# Changing a minibinder against a Lactobacillus NERD domain-containing protein

Target sequence: MTVLENFINHQADPKLPGFLSNSIKKGYSSFNEFVKREPELQLYESRNVYGYLRHIFIDIILKRDAHNSGIDLKVKTREIPENGYTYLVIEHKNCIITVHKTSLKNSLPAKAVNRTMRSKINNGIPNIDLQLSLFENPPLEKEQIKTGQIYLMVTYGGSHYKLEYVNLGMPNDGVTRWLDIKNITNSLTTTEDVSETEQAQINLEFQNEVKRMLEREKKNGGQI

Starting binder sequence: SVDDLSPAERAEYFRRKQNRQILARVLRRLAEASPGGDPELLEFLDELDAETDAEYFARFLRR

Predicted complex (target, then binder):
Amino acid sequence: MTVLENFINHQADPKLPGFLSNSIKKGYSSFNEFVKREPELQLYESRNVYGYLRHIFIDIILKRDAHNSGIDLKVKTREIPENGYTYLVIEHKNCIITVHKTSLKNSLPAKAVNRTMRSKINNGIPNIDLQLSLFENPPLEKEQIKTGQIYLMVTYGGSHYKLEYVNLGMPNDGVTRWLDIKNITNSLTTTEDVSETEQAQINLEFQNEVKRMLEREKKNGGQI
Amino acid sequence: SVDDLSPAERAEYFRRKQNRQILARVLRRLAEASPGGDPELLEFLDELDAETDAEYFARFLRR
């Protein structure tokens, strides 16, 4: 049993994989409903912003669903200073989780300073069975897994309108390979629909976030 | 000027400029569709539209 398997099966709230997968599915569904109703987003050139806008919908839904999930989650928004991009950091038990779109089912997300720094949490975690590594009983050090923390990434993707995969993966230190990765897509595939009332609330939050992004871009040079 | 940028930087400049325009048009539609019209948002969008290409380019260089 790997470190990731041990976390999922024995440490994490059993609802955690379903929460993550379902929130991503709702983000795709909610964004697709929004796009259908927006003439400016029907233009071919508008497809350049789809991935970025969908990310905003996913973040809104993760925050909303985390609040309502009954899972002991802390969801924090962080900003990249150079460009004003925001991303979520989800904390559960000893685990820190970030969320990323990838181009292929099992690929790593693009390198970034924040991911590379957080991946150092995983320094010294073996990519083999945890029980095998315990036979060696090495002395505890600050960088060993026995300090309690792990870093995981949710990755997702597929065609530009259809979500095809959601994974929960443990990167190595430096984010050059997966120590372990689990497909969590199928946990709640049939429950992704968002009510009209919920969609209207999500659309208002989205409008406010896009306004804040444009304000930051105008004043501070953030990326859109 | 924009012509002094490398091909990669010039592509990024026009991509960001186009994305900004698309997002601003989406927000304007949403503001106009709101009950009451959301005049504060429309005023911000008017200020954004008033930015010249030279002003926007200067901000791009400082990114």

All structures and binding outcomes here are computed predictions, and none has been measured.

## Round 1

Do R25M and E51D undermine what the starting binder does well? Its Arg25 forms a salt bridge with target Glu40, while its Glu51 has no lasting contact.

No, predicted binding keeps pace, and the start remains the parent sequence, the design that receives further changes. Met25 still touches target Glu40, suggesting that this salt bridge is dispensable. Asp51 sits near the similarly charged target Glu217.

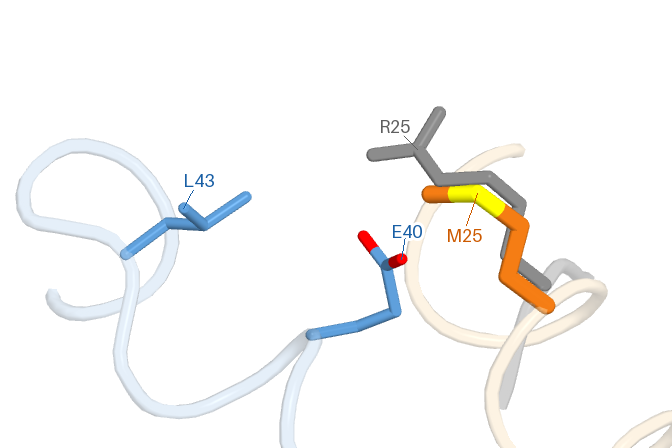
R25M beside target Glu40 and Leu43, with the old side chain gray, the new one orange and target residues blue. Throughout, dashed lines are the polar contacts of just the one model drawn; the discussion ignores those that don't recur across predictions.

## Round 2

How do R20Y, R29K, L41W and L48K alter recognition? Binder Arg20 and Arg29 pair with target Glu217 and Glu38, respectively. Binder Leu41 touches target Gln207 and Lys211, and Leu48 meets target Leu214 and Lys218.

Predicted recognition worsens sharply, and the changes are dropped. No reliable binding arrangement emerges. One possible cause is that Lys48 brings positive charge to a greasy patch beside a target lysine.

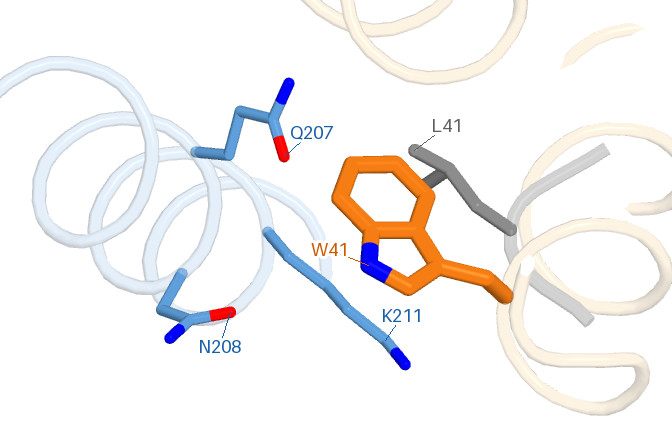
L41W beside target Gln207, Asn208 and Lys211.

## Round 3

Where does a variant with E12K, L23K, F44Q and L48F rank? Binder Glu12 grazes target Gln223, and Leu23 nestles among target Leu53, Val210, Leu214 and Ile224. Binder Phe44 and Leu48 together cover target Lys211, Leu214, Glu215 and Lys218.

It falls far below the parent sequence in predicted binding and cannot be placed with confidence. Burying a charge at position 23 is a likely cost, though no change is tested alone.

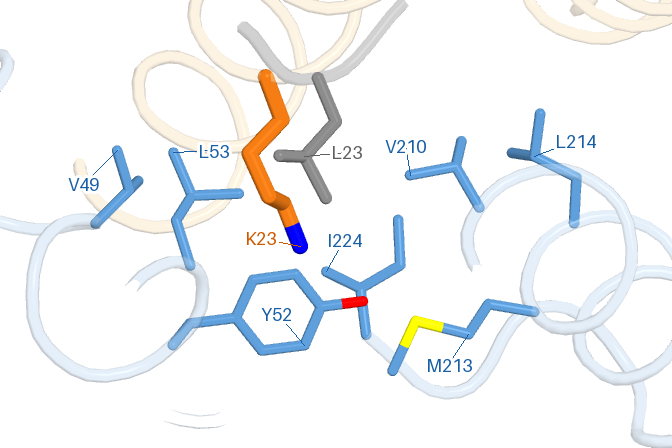
L23K among target Val49, Leu53, Val210 and Leu214.

## Round 4

Would ordering R15E, I22P, L23F and R59Y give me a better binder? Binder Arg15 brushes target Gln223, Ile22 touches target Ser46 and Val49, and Leu23 fills the hydrophobic patch around target Leu53. Arg59 bonds to the backbone of target Glu217 and Lys218 and pairs with that glutamate's charge.

No, expect a far worse one, with no dependable bound structure. Proline may disrupt the first helix, and phenylalanine may crowd the patch.

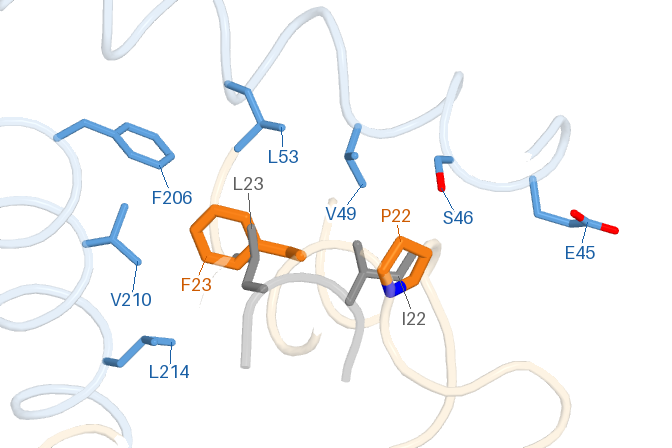
L23F and I22P near target Ser46, Val49, Leu53 and Val210.

## Round 5

How do L27F, L30Y, F44W and R59A affect the binder? The two leucines together contact target Phe34, Gln207, Val210 and Lys211. Phe44 lies against target Lys211, Leu214 and Glu215, and Arg59 holds target Glu217 and Lys218.

The variant is predicted to underperform by a wide margin, and its position on the target is uncertain. Three enlarged side chains may be more than this surface can accommodate.

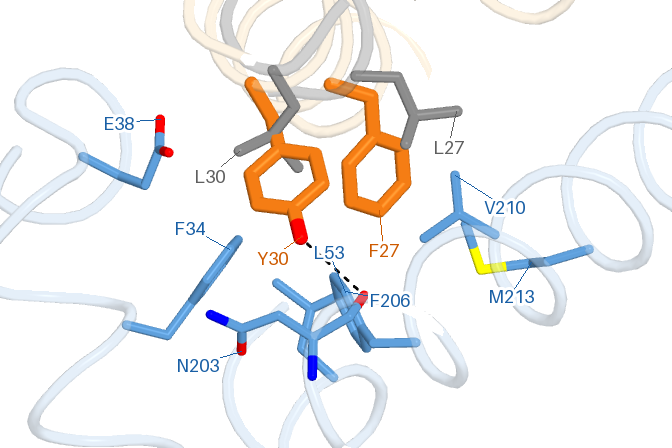
L27F and L30Y near target Phe34, Phe206 and Val210.

## Round 6

Do R16A, A24S, V26L and L48F undermine the existing fit? Binder Arg16 hydrogen-bonds to target Gln223, and Ala24 grazes target Leu214. Val26 touches target Phe34 and Leu41, while Leu48 meets target Leu214 and Lys218.

No, they build on it: predicted binding improves, and all four enter the parent sequence. Leu26 keeps valine's partners and also reaches target Glu38. Phe48 and Ser24 retain their predecessors' contacts, while Ala16 lets go of the target. Fuller packing at positions 26 and 48 may outweigh the lost hydrogen bonding.

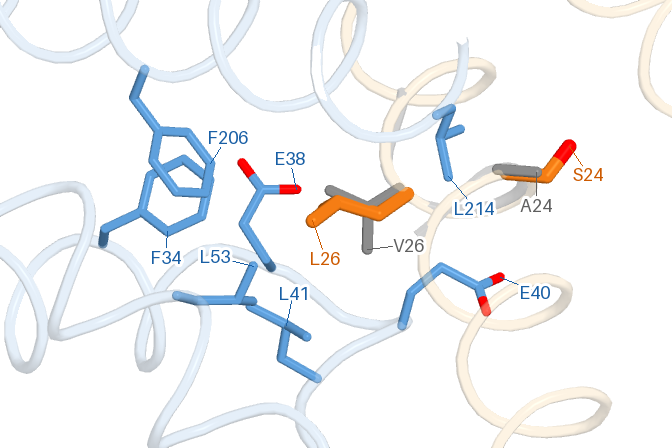
V26L and A24S with target Phe34, Glu38, Leu41 and Leu214.

## Round 7

What happens to recognition with R25E, E40A, F44L and F48W? Binder Arg25 pairs with target Glu40, whereas the binder's own Glu40 has no regular partner. The two phenylalanines cover target Lys211, Leu214, Glu215 and Lys218.

Modelled recognition becomes much worse. Glu25 hardly reaches target Glu40, Ala40 stays clear, and Leu44 keeps the old contacts. Trp48 touches target Leu214 and Ile224 and hydrogen-bonds to Glu217, but binder Leu23 and Leu27 lose some packing. A disturbed hydrophobic centre and charge repulsion may both contribute.

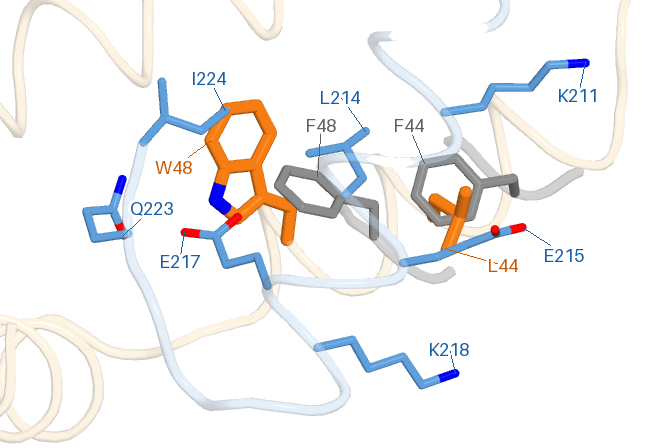
F44L and F48W beside target Lys211, Leu214, Glu217 and Ile224.

## Round 8

How should a variant with N19L, L27Y, L30F and R59L be ranked? Binder Asn19 touches target Val49, the two leucines span target Phe34, Gln207, Val210 and Lys211, and Arg59 grips target Glu217 and Lys218.

It is predicted to be about level with the parent sequence, which stays. The binder shifts: Leu19 adds target Tyr52, Tyr27 lies against target Lys211 and Leu214, and Phe30 adds target Phe206 and Val210. Leu59 disengages, so new packing may offset lost polar bonds.

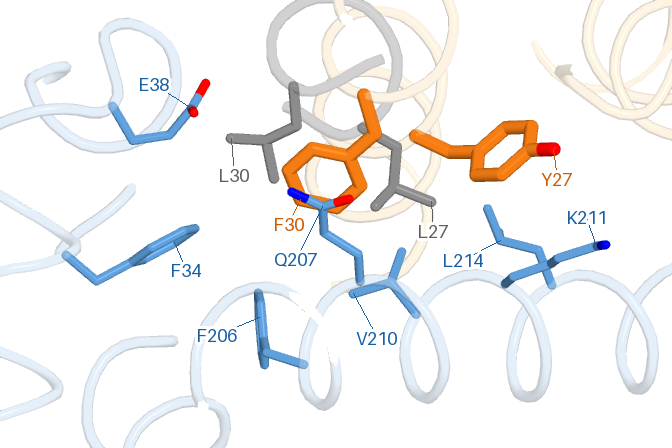
L30F and L27Y among target Phe34, Phe206, Val210 and Lys211.

## Round 9

Would I get a better binder by ordering R20E and R25H? These binder arginines form salt bridges with target Glu217 and Glu40, respectively.

No, a roughly equivalent one is expected, and neither change is kept. His25 hydrogen-bonds to target Glu40. Glu20 rests against target Leu214 and Ile224, which may compensate for sitting near the negative charge of target Glu217.

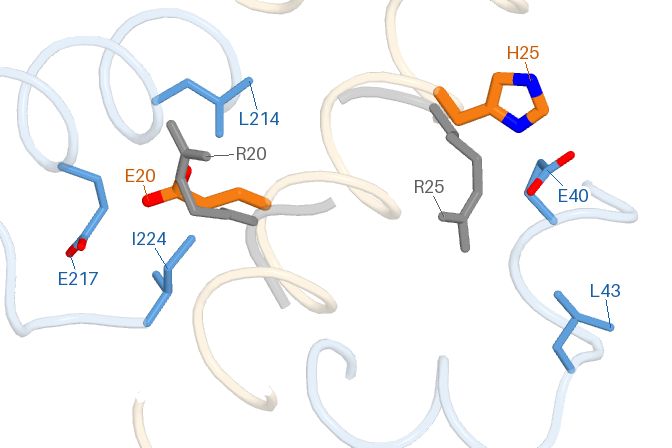
R20E and R25H with target Glu40, Leu214, Glu217 and Ile224.

## Round 10

How does the binder fare with I22H, L26R, E47D and R59Y? Its Ile22 contacts target Glu45 and Ser46, and Leu26 meets target Phe34, Glu38 and Leu41. Glu47 skims target Lys218, while Arg59 bonds to target Glu217 and Lys218.

It is predicted to fall far short of the parent sequence, with no trustworthy placement. Arginine at position 26 plausibly suits its partly hydrophobic surroundings poorly, but the other changes may share the blame.

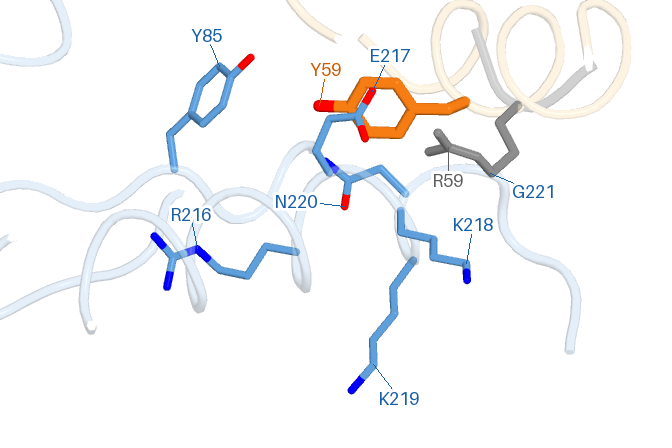
R59Y near target Glu217 and Lys218, with the variant laid onto the parent's pose.

## Round 11

Do L41F and L45I undermine the parent sequence's strengths? Binder Leu41 rests on target Gln207 and Lys211, and Leu45 only brushes target Leu214.

Yes, predicted binding drops steeply. Ile45 remains marginal, and Phe41 touches only target Lys211. Binder Leu27 and Asp38 lose their hold on target Gln207, and Phe44 loses target Lys211, suggesting that the changes unsettle their neighbours.

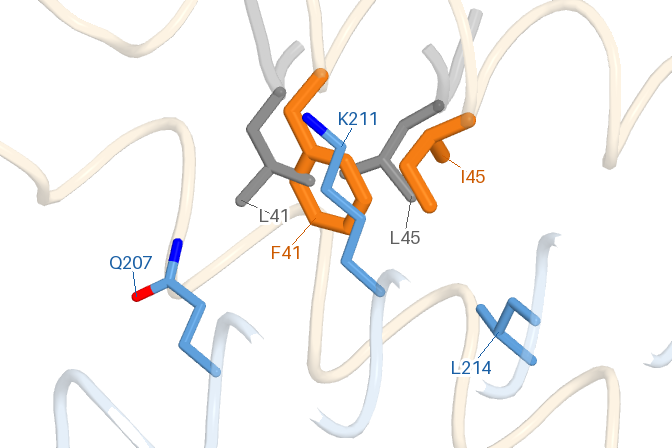
L41F and L45I beside target Gln207, Lys211 and Leu214.

## Round 12

How is recognition altered by R20M, L41I, R59E and R63Y? Binder Arg20 and Arg59 both pair with target Glu217, Leu41 meets target Gln207 and Lys211, and Arg63 has no stable contact.

Computed recognition worsens greatly. The binder shifts, with Met20 against target Leu214 and Glu217, Ile41 scarcely in contact, and Glu59 and Tyr63 unengaged. Removing both positive partners of target Glu217 while adding an acid may cost more than new contacts elsewhere repay.

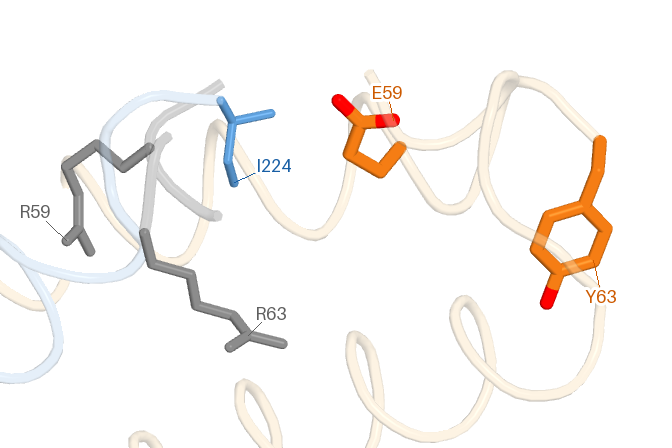
R59E and R63Y with target Ile224, the old binder laid onto the new pose.

## Round 13

Where do L45M and F48Y place the binder in the ranking? Its Leu45 grazes target Leu214, and Phe48 covers target Leu214 and Lys218.

Predicted binding is about level, so the parent sequence stands. Met45 stays peripheral, while Tyr48 preserves the ring's contacts and hydrogen-bonds to target Glu217. Binder Arg20 loses its salt bridge to that glutamate, so one polar interaction may simply replace another.

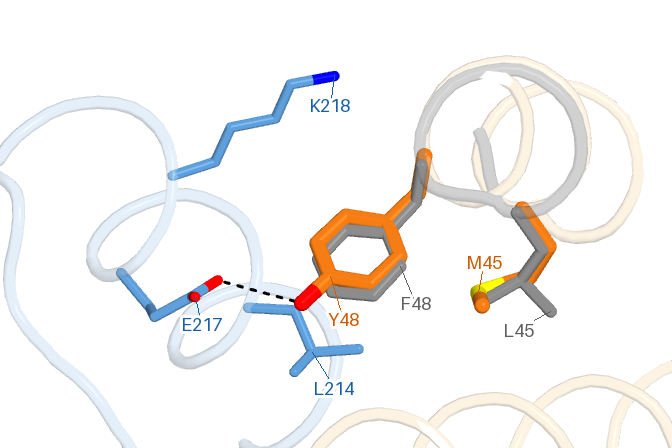
F48Y and L45M beside target Leu214, Glu217 and Lys218.

## Round 14

Would ordering I22L, R59Y, R62L and R63I improve on what I have? Binder Ile22 touches target Glu45 and Ser46, and Arg59 holds target Glu217 and Lys218. The other two arginines make no persistent contact.

No, the prediction is a much poorer binder with no settled position. Isoleucine's shape may matter, or the loss of three positive charges, but there are no reliable contacts to explain the result.

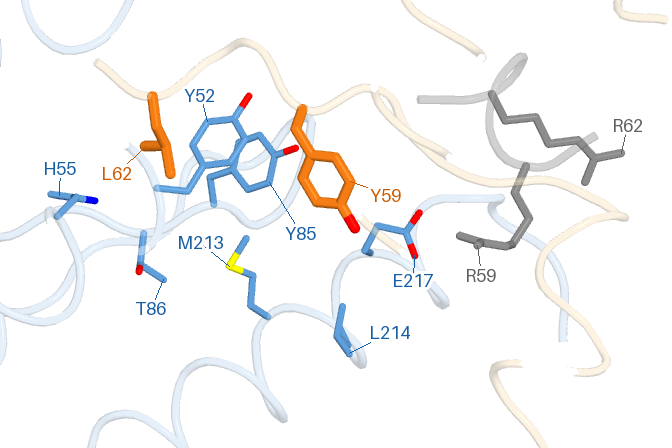
R59Y and R62L near target Tyr52, Tyr85 and Glu217, with the variant laid onto the parent's pose.

## Round 15

What is the effect of R20K and R59K? Both binder arginines form salt bridges with target Glu217, and Arg59 also bonds to the target backbone at Glu217 and Lys218.

The variant is predicted to outperform the parent sequence and replaces it. Lys20 rests against target Glu217, and Lys59 keeps the backbone bond to target Lys218, though neither forms a salt bridge. Binder Ala16, Gln18 and Asn19 gain contacts with target Gly222, Asn48 and Ile224, respectively, so the first helix may sit better.

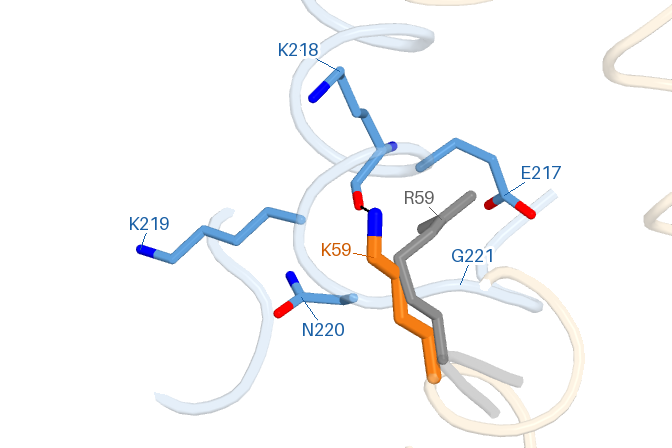
R59K beside target Glu217, Lys218 and Gly221.

## Round 16

Do A16L, L23E, F48L and F60Y undermine what already works? Binder Ala16 and Phe60 touch target Gly222. Leu23 sits among target Val49, Leu53, Val210 and Leu214, and Phe48 meets target Leu214, Glu217 and Lys218.

Yes, predicted binding suffers badly, and no convincing complex emerges. A buried charge at position 23 is again the likeliest cause, although it is not isolated.

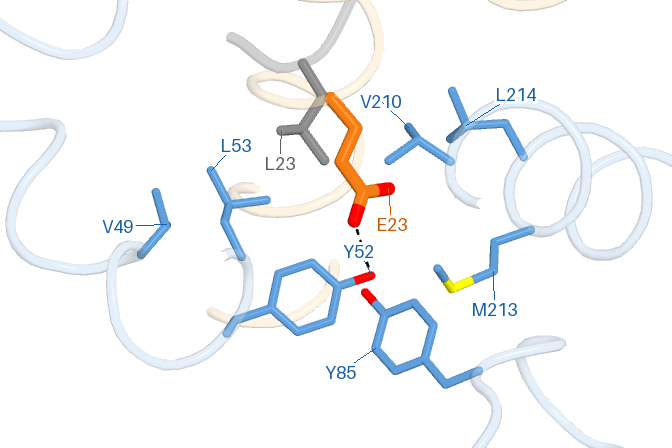
L23E among target Val49, Leu53, Val210 and Leu214.

## Round 17

How do D38N, L41V, K59R and L61A alter recognition? Binder Asp38 skims target Gln207, Leu41 contacts target Gln207 and Lys211, Lys59 bonds to the backbone of target Lys218, and Leu61 has no consistent partner.

Predicted recognition improves, and all four changes are kept. Asn38 and binder Ser34 hydrogen-bond to target Gln207, while Val41 only brushes target Lys211 and Ala61 stays clear. Arg59 regains its salt bridge and backbone bond with target Glu217. The smaller valine may let the binder's loop settle against target Gln207, though the credit cannot be divided.

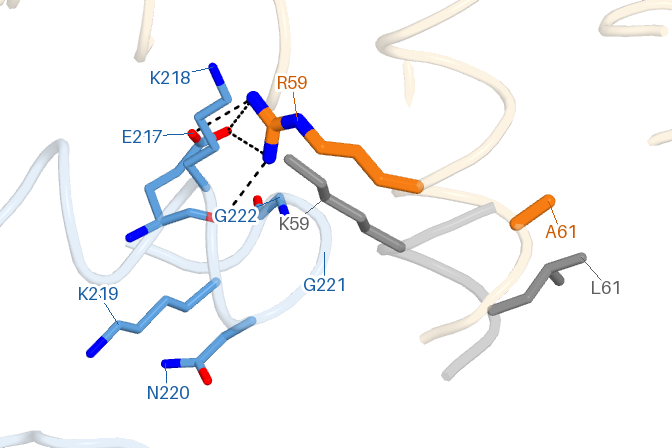
K59R and L61A near target Glu217, Lys218 and Gly221.

## What does this target want from a binder?

The best design overall comes from round 17: SVDDLSPAERAEYFRAKQNKQILSRLLRRLAEASPGGNPEVLEFLDEFDAETDAEYFARFARR

It carries R16A, R20K, A24S, V26L, D38N, L41V, L48F and L61A, and is predicted to bind far better than the start, with a confidently modelled interface.

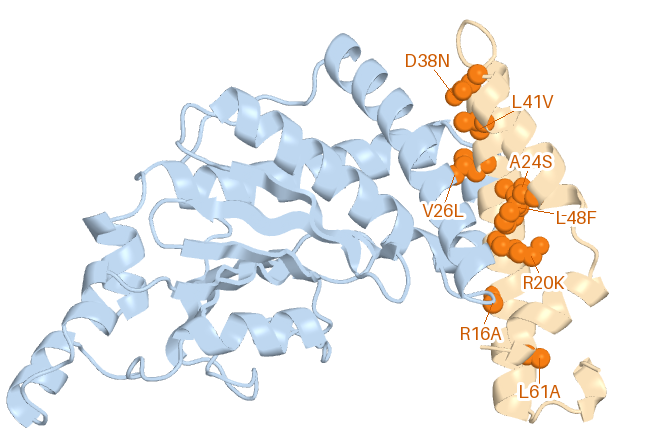
The final complex, with the target pale blue, the binder pale orange and side chains that differ from the start as orange spheres.

The predictions favor a hydrophobic face on the binder's first helix. Leu23 sits against target Val49, Leu53 and Leu214, while Leu26, Leu27 and Leu30 cover the surface around target Phe34, Gln207 and Val210. On the second helix they favor Phe44 and a phenylalanine or tyrosine at position 48, lying over target Leu214 and the neighbouring lysines.

Around this centre they favor polar partners: binder Ser34 and Asn38 for target Gln207, Arg29 for target Glu38, and arginine or lysine at position 59 for target Glu217 and Lys218. Salt bridges from binder positions 20 and 25 appear optional.

The predictions argue against charges at binder positions 23, 26 and 48, large rings at 41, and proline in the first helix. Every variant replacing binder Ile22, Leu23 or Phe44, or placing tyrosine at 59, has much weaker predicted binding. Because the changes always come in groups, these preferences for single positions remain inferences.